The target is the ATP synthase epsilon chain from Lactobacillales.

Target sequence: MADNSNTLTVNIVTPDGLVYDHHATMVIVRSVDGDLGIMANHEPIVTPLQIGEVHVRRIDNPGHEDLIAVNGGFMEVSDNVASIVADSAERERDIDLSRAQAARDRAEKEIQAAQSQHDSDELQRAQIALQRAINRINVKNGR

Starting minibinder: SEREEIAEELVRYLRVFPPRIKDMDEEAFEKLLKIFRRFEKVLPGFRPFEEALENFEEAYRRR

Co-folded model of the target and the binder:
Amino acid sequence: MADNSNTLTVNIVTPDGLVYDHHATMVIVRSVDGDLGIMANHEPIVTPLQIGEVHVRRIDNPGHEDLIAVNGGFMEVSDNVASIVADSAERERDIDLSRAQAARDRAEKEIQAAQSQHDSDELQRAQIALQRAINRINVKNGR
Amino acid sequence: SEREEIAEELVRYLRVFPPRIKDMDEEAFEKLLKIFRRFEKVLPGFRPFEEALENFEEAYRRR
């Protein structure tokens, strides 16, 4: 039986399919309790994730981190596998900045409309849409 | 509990998936199913999640 204590597999899926599947030395996620770094042989955990960046340090590309915009979801870790299920997720290279900026602008207008109509359900949905758009912009710009 | 809240949200995610099954190829489906079964292993005995996962798999196999 192979015993590779420095190898973690990172998987990210959304309702649209598989977004990420690579071997890594570390993955950093934004958990609801703060940033969480996972390496091989981490204790088993299940945790909700905030809208935020996921950073992956790949085994096959040392000195480089992949960046993924993850827009809410959950992570499970066990047996050197970290699996993320997210509402939506995009790797930095797949993000269209213009589309993300348009989504931000649309969400801002929807917030204003929901506020003027006193529609609290629509306001909450628009605020989440804004957070997701900003997350994509930040990942694309490296911050 | 926190585990119950996580399981309830995973059920919500699985209910979103059936409308998207028509665009999903078998490789993507199998990988997605494998990941949800990992979550199922760490949330044993939560019947609504187990049922939602069965329904998700059945809906894919019947389309």

Every structure and every change in binding here is a computed prediction, not a measurement.

The first trial changes the binder's I to W at position 6, F to I at 36 and R to L at 38. I6 rests on the target's V46, P48 and F74, and F36 on its V85. R38 forms a salt bridge with target E76 and hydrogen bonds to S78 and V81. Do these mutations improve predicted affinity?

Result: No, it drops, and the binder cannot be placed reliably. Leucine cannot make arginine's polar bonds, but any of the three mutations could be responsible.

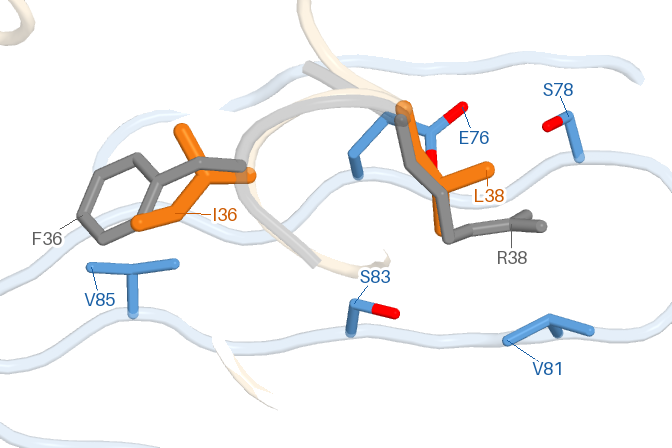
R to L at 38 and F to I at 36, with old side chains gray, new ones orange, and target residues including E76, S78 and V85 blue. In every panel, a dashed line is a polar contact in that particular model; the discussion ignores those that don't recur across predictions.

Binder I35 lies against the target's N11, V13 and S83. Up, down or flat: predicted binding after I to S at position 35?

Result: Down, with an uncertain pose. Serine is probably too small and polar to cover these strands.

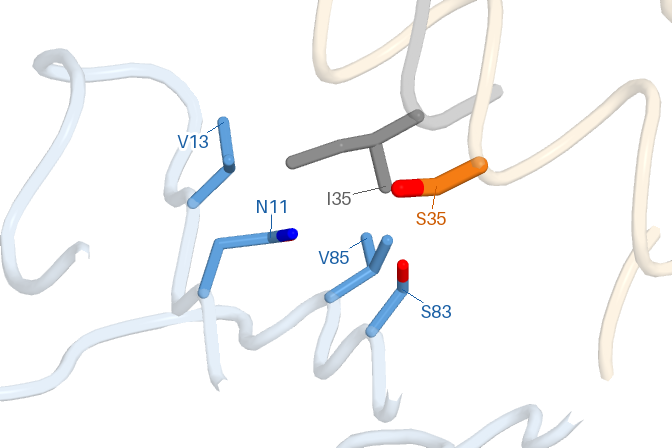
I to S at 35, beside target N11, V13 and S83.

Binder F39 sits on the target's F74, M75, E76 and V85. In which direction does F to Y at position 39 push predicted binding?

Result: Downward. No dependable complex emerges, but the added hydroxyl may be costly to bury here.

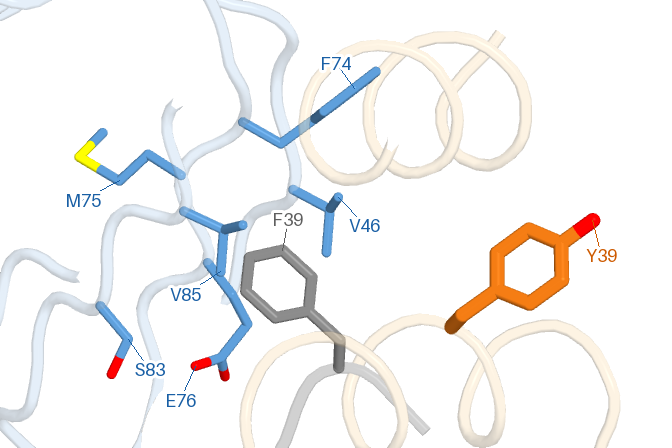
F to Y at 39, laid onto the earlier pose near target F74, E76 and V85.

In the binder's first helix, F17 touches the target's T14 and P15. Where does F to M at position 17 belong: stronger predicted binder, weaker, or no change?

Result: Stronger, and this becomes the current lead. M17 keeps only the P15 contact, while binder Y13 gains a hydrogen bond to target D87. A flexible side chain may let the helix settle more comfortably.

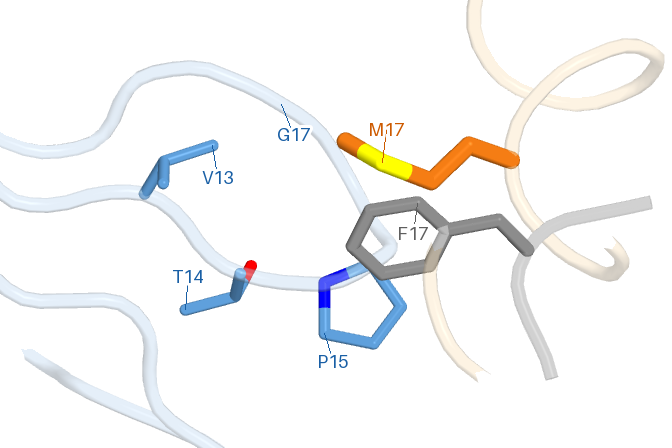
F to M at 17, beside target T14 and P15.

Binder R38, in the second helix, bonds with the target's E76, S78 and V81. How does R to F at position 38 compare with the current lead in predicted affinity?

Result: It falls far short, with no trustworthy pose. An aromatic ring can replace neither the salt bridge nor the hydrogen bonds, which likely explains the loss.

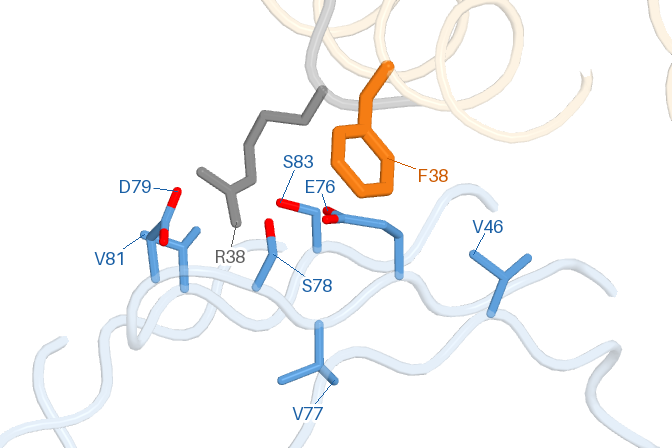
R to F at 38, near target E76, S78 and V81.

This trial combines I to T at position 21, K to E at 31 and I to K at 35. Binder I21 only grazes target D16 and G17, K31 touches target L18 and pairs with D21, and I35 covers target N11 and V13. Is the variant predicted to outperform the current lead?

Result: No, it underperforms badly, and its placement is unclear. Plausible causes are an acid facing target D21 and a charge pressed against target V13.

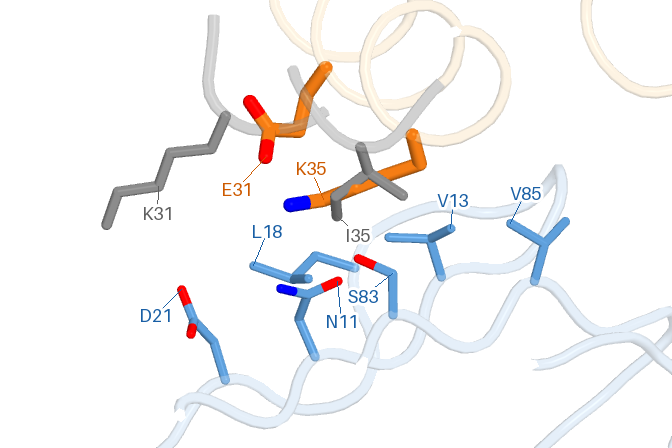
I to K at 35 and K to E at 31, near target V13, L18 and D21.

Binder R20 leans on the target's P15 and forms a salt bridge with D16. Does R to A at position 20 improve predicted affinity?

Result: No, it drops. Alanine still touches P15, but the bridge disappears, as does one between binder R12 and target D87. These acidic loops seem to favor a positive charge nearby.

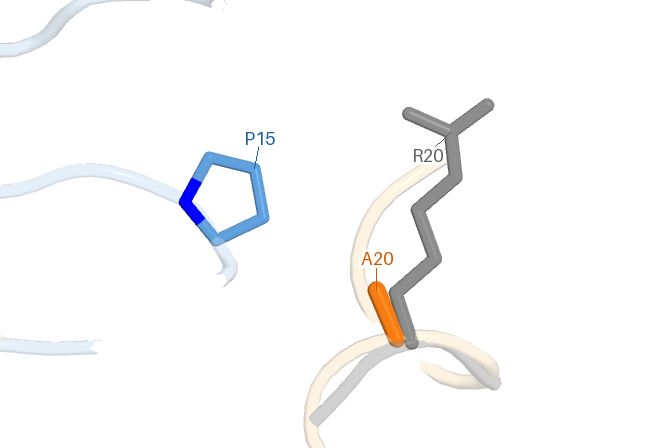
R to A at 20 beside target P15, with the old binder laid onto the new pose.

Next come Y to F at position 13, K to Q at 31 and F to Y at 39. Binder Y13 hydrogen bonds to target D87, K31 pairs with target D21, and F39 covers the strands around target F74. Is predicted binding up, down or flat?

Result: Sharply down, without a reliable pose. Tyrosine at 39 already hurts alone, so it is a likely contributor.

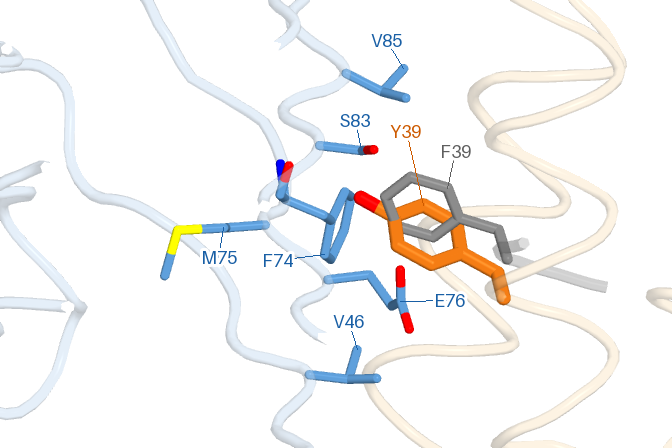
F to Y at 39, near target F74, E76 and V85.

Binder R20 pairs with target D16, and F39 touches target F74, M75, E76, S83 and V85. Which way do R to K at position 20 and F to M at 39 push predicted binding?

Result: Steeply downward. Both swaps look mild, and the modelled complex is too uncertain to explain the loss.

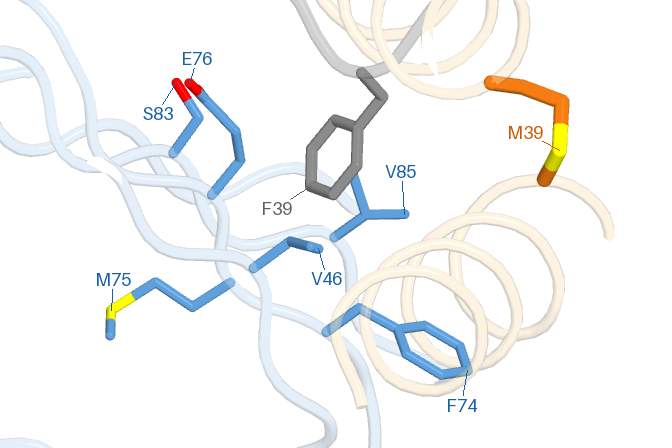
F to M at 39, laid onto the earlier pose near target V46, F74 and E76.

Binder A28 has no lasting contact with the target, while F39 lies across its strands from F74 to V85. How should we sort A to V at position 28 with F to M at 39: stronger predicted binder, weaker, or no change?

Result: Much stronger, and both mutations enter the current lead. V28 reaches target P15 and G17, while M39 settles on target V46 and E76. The larger valine plausibly fills space that alanine leaves empty, though this trial alone cannot divide the credit.

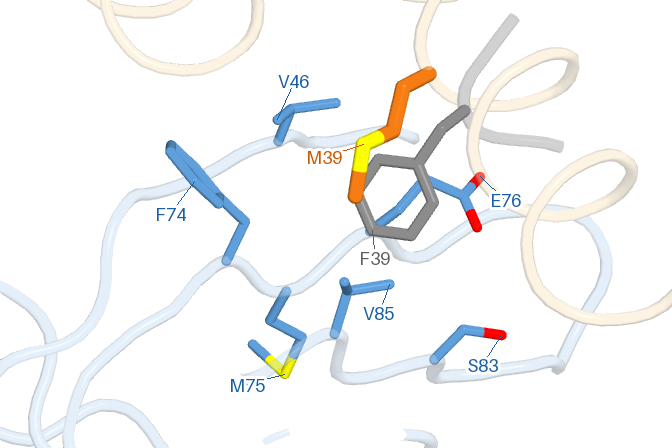
F to M at 39, with target V46, F74, E76 and V85.

Binder R20 now bridges to both D16 and D87 of the target. How does R to K at position 20 compare with the current lead in predicted affinity?

Result: It matches closely, and R20 stays. Lysine touches target P15 without either bridge, so charge may matter more than exact pairing. This variant also differs from the earlier, much poorer K20 and M39 combination only by V28, which points to a substantial benefit from that valine.

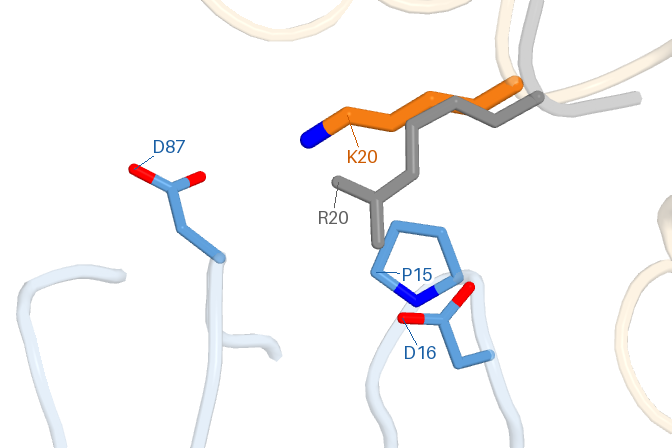
R to K at 20, near target P15, D16 and D87.

Take E to K at position 9, R to L at 20 and M to Q at 39. Binder E9 touches target F74, R20 pairs with target D16 and D87, and M39 meets target V46 and E76. Is this variant predicted to outperform the current lead?

Result: No, it does far worse and has no settled pose. Losing the charge at 20 and making 39 polar could both contribute.

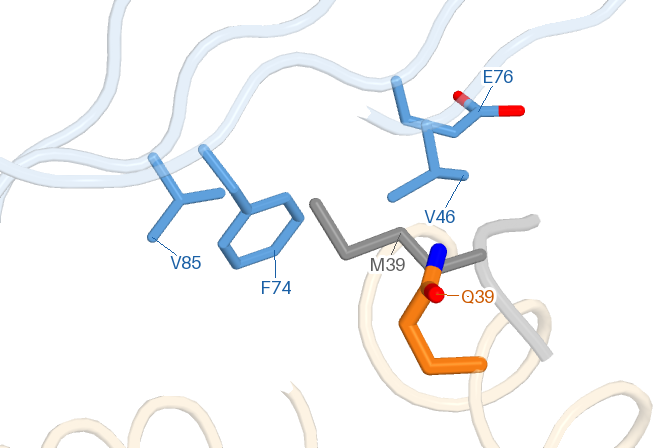
M to Q at 39, near target V46 and E76.

Binder I35 touches the target's V13, S83 and V85, while R20 holds its two salt bridges. Do R to N at position 20 and I to F at 35 improve predicted affinity?

Result: No, it drops steeply. N20 loses steady contact, and F35 leaves target V13 while reaching F74 and E76. Binder R38 trades its hydrogen bonds to target S78 for one to S83. The bulky ring may disturb R38, compounding the lost charge at 20.

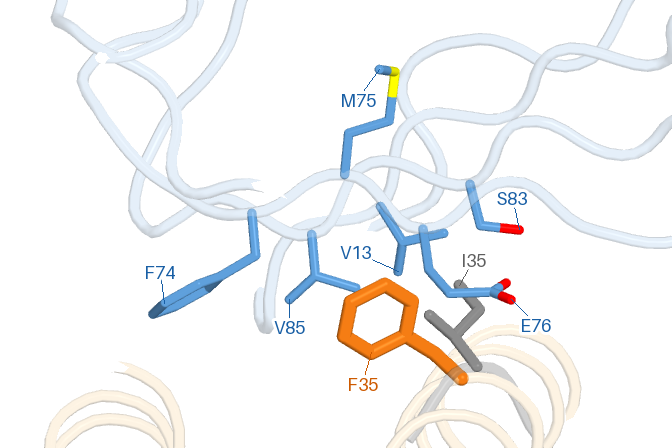
I to F at 35, among target V13, F74, E76 and V85.

Now try R to E at position 20, K to R at 31 and R to M at 38. Binder R20 pairs with target D16 and D87, K31 touches target V13, and R38 bonds to target E76 and S78. Up, down or flat for predicted binding?

Result: Down. E20 puts a negative charge beside target D16, and M38 touches E76 without the polar bonds. R31 gains a salt bridge to target D21, apparently too little to compensate.

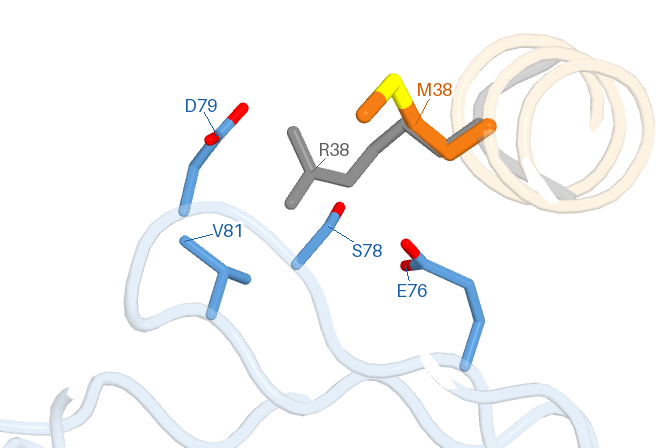
R to M at 38, near target E76 and S78.

Binder E9 rests on target F74, and V42 on target P44, I45 and V46. In which direction do E to L at position 9 and V to I at 42 push predicted binding?

Result: Upward, and both join the current lead. The old contacts remain, while L9 adds target P48 and I42 adds target E76. Binder R20 also gains a hydrogen bond to the backbone of target D87. Fuller coverage of a largely nonpolar surface is the likely gain, from either mutation or both.

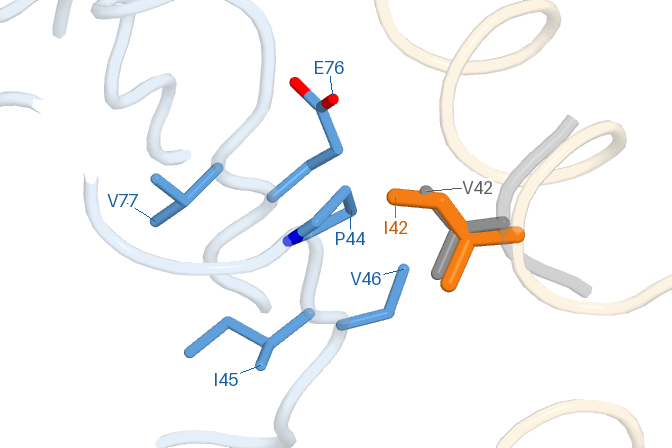
V to I at 42, beside target P44, I45, V46 and E76.

Binder I6 touches the target's P48. Which bin fits I to T at position 6: stronger predicted binder, weaker, or no change?

Result: No change, so I6 stays. Threonine keeps the contact, suggesting that a smaller branched side chain suffices.

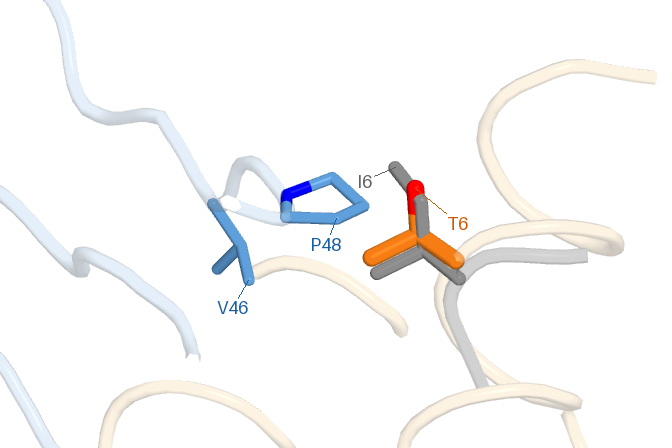
I to T at 6, near target V46 and P48.

Consider M to F at position 24, L to V at 32 and I to E at 42. Binder M24, in a loop, touches target P15, L32 covers target V13 and V85, and I42 meets target P44, I45, V46 and E76. How does predicted affinity compare with the current lead's?

Result: It falls far short, and the binding geometry is unresolved. Glutamate on a nonpolar patch beside target E76 is a natural suspect, though the other swaps may also spoil the fit.

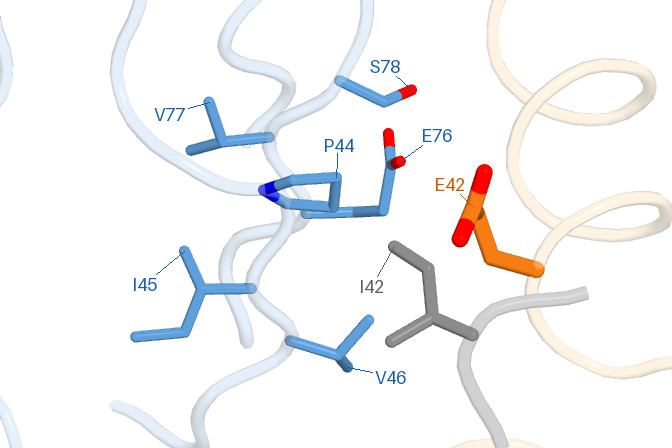
I to E at 42, near target P44, V46 and E76.

This trial changes the binder's Y to F at position 13, D to S at 25 and P to E at 48. Y13 touches target F74, V85, A86 and D87 and hydrogen bonds to the A86 backbone. Binder D25, in a loop, and P48, in the third helix, make no consistent target contact. Is the variant predicted to outperform the current lead?

Result: Yes, and all three mutations are kept. F13 has the same neighbors without the hydrogen bond, S25 and E48 stay out of contact, and binder F36 leaves target V85. The contacts do not explain the gain.

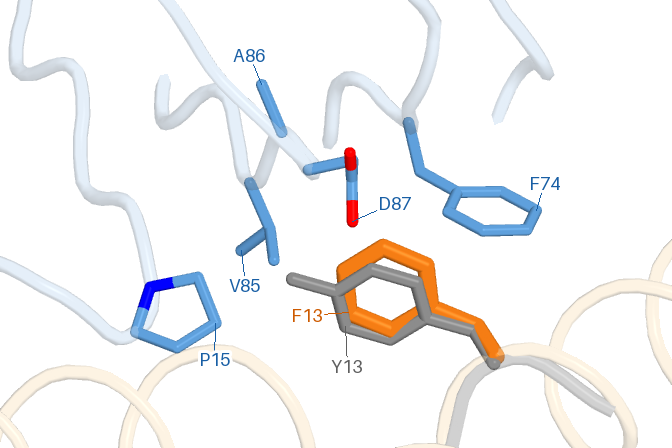
Y to F at 13, among target F74, V85, A86 and D87.

Binder I6 touches target P48, while R20 bridges to target D16 and D87. Do I to T at position 6 and R to K at 20 improve predicted affinity?

Result: No, it holds steady, and neither is kept. T6 still meets target P48, and K20 retains target P15 and the D87 bridge, consistent with each swap being tolerated separately in the presence of V28.

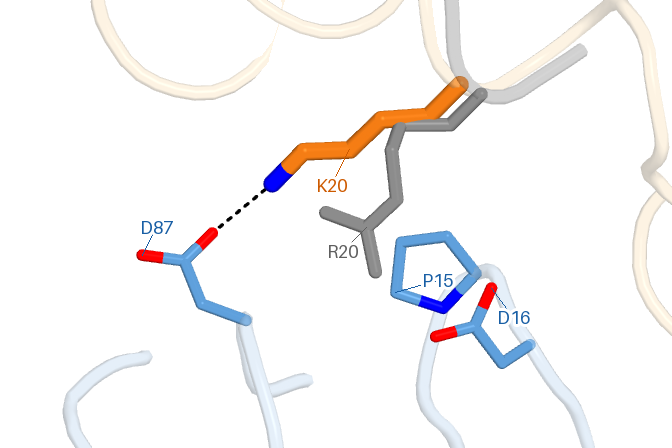
R to K at 20, beside target P15, D16 and D87.

The best design overall is predicted to bind far better than the start. It carries E to L at position 9, Y to F at 13, F to M at 17, D to S at 25, A to V at 28, F to M at 39, V to I at 42 and P to E at 48.

Its sequence: SEREEIAELLVRFLRVMPPRIKDMSEEVFEKLLKIFRRMEKILPGFREFEEALENFEEAYRRR

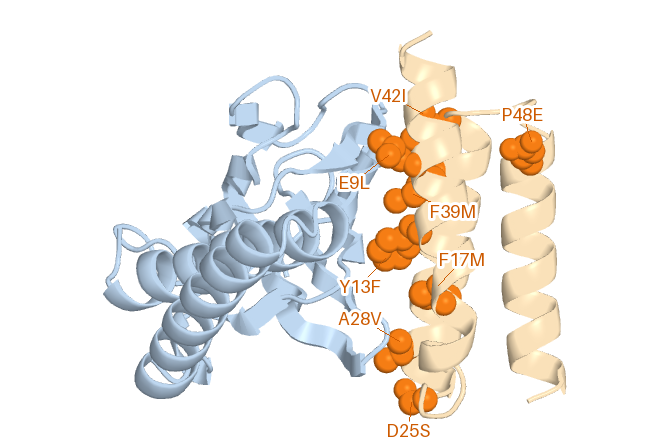
The final complex, with the target pale blue, the binder pale orange and side chains that differ from the start as orange spheres.

The predictions favor a binder that lays nonpolar side chains from two helices across this target's strands. Binder L9, L10 and F13 cover target F74, L32 and I35 cover target V85, and M39 and I42 cover target V46. Around the target's P15 loop, the best-supported choices are a flexible methionine at binder position 17 and a valine at 28. The other gains come in groups, so their individual worth is less certain. Position 6 accepts isoleucine or threonine, and position 13 can do without a hydroxyl.

They also favor two positive anchors on the binder: arginine at 38, facing target E76 and S78, and arginine at 20, facing target D16 and D87. Lysine serves about as well at 20 in designs that have V28 and M39. The choices to avoid are nonpolar replacements at 38, neutral or acidic residues at 20, serine at 35 and tyrosine at 39. Lysine or phenylalanine at 35, glutamine at 39 and glutamate at 42 also look unfavorable, though each appears only alongside other mutations.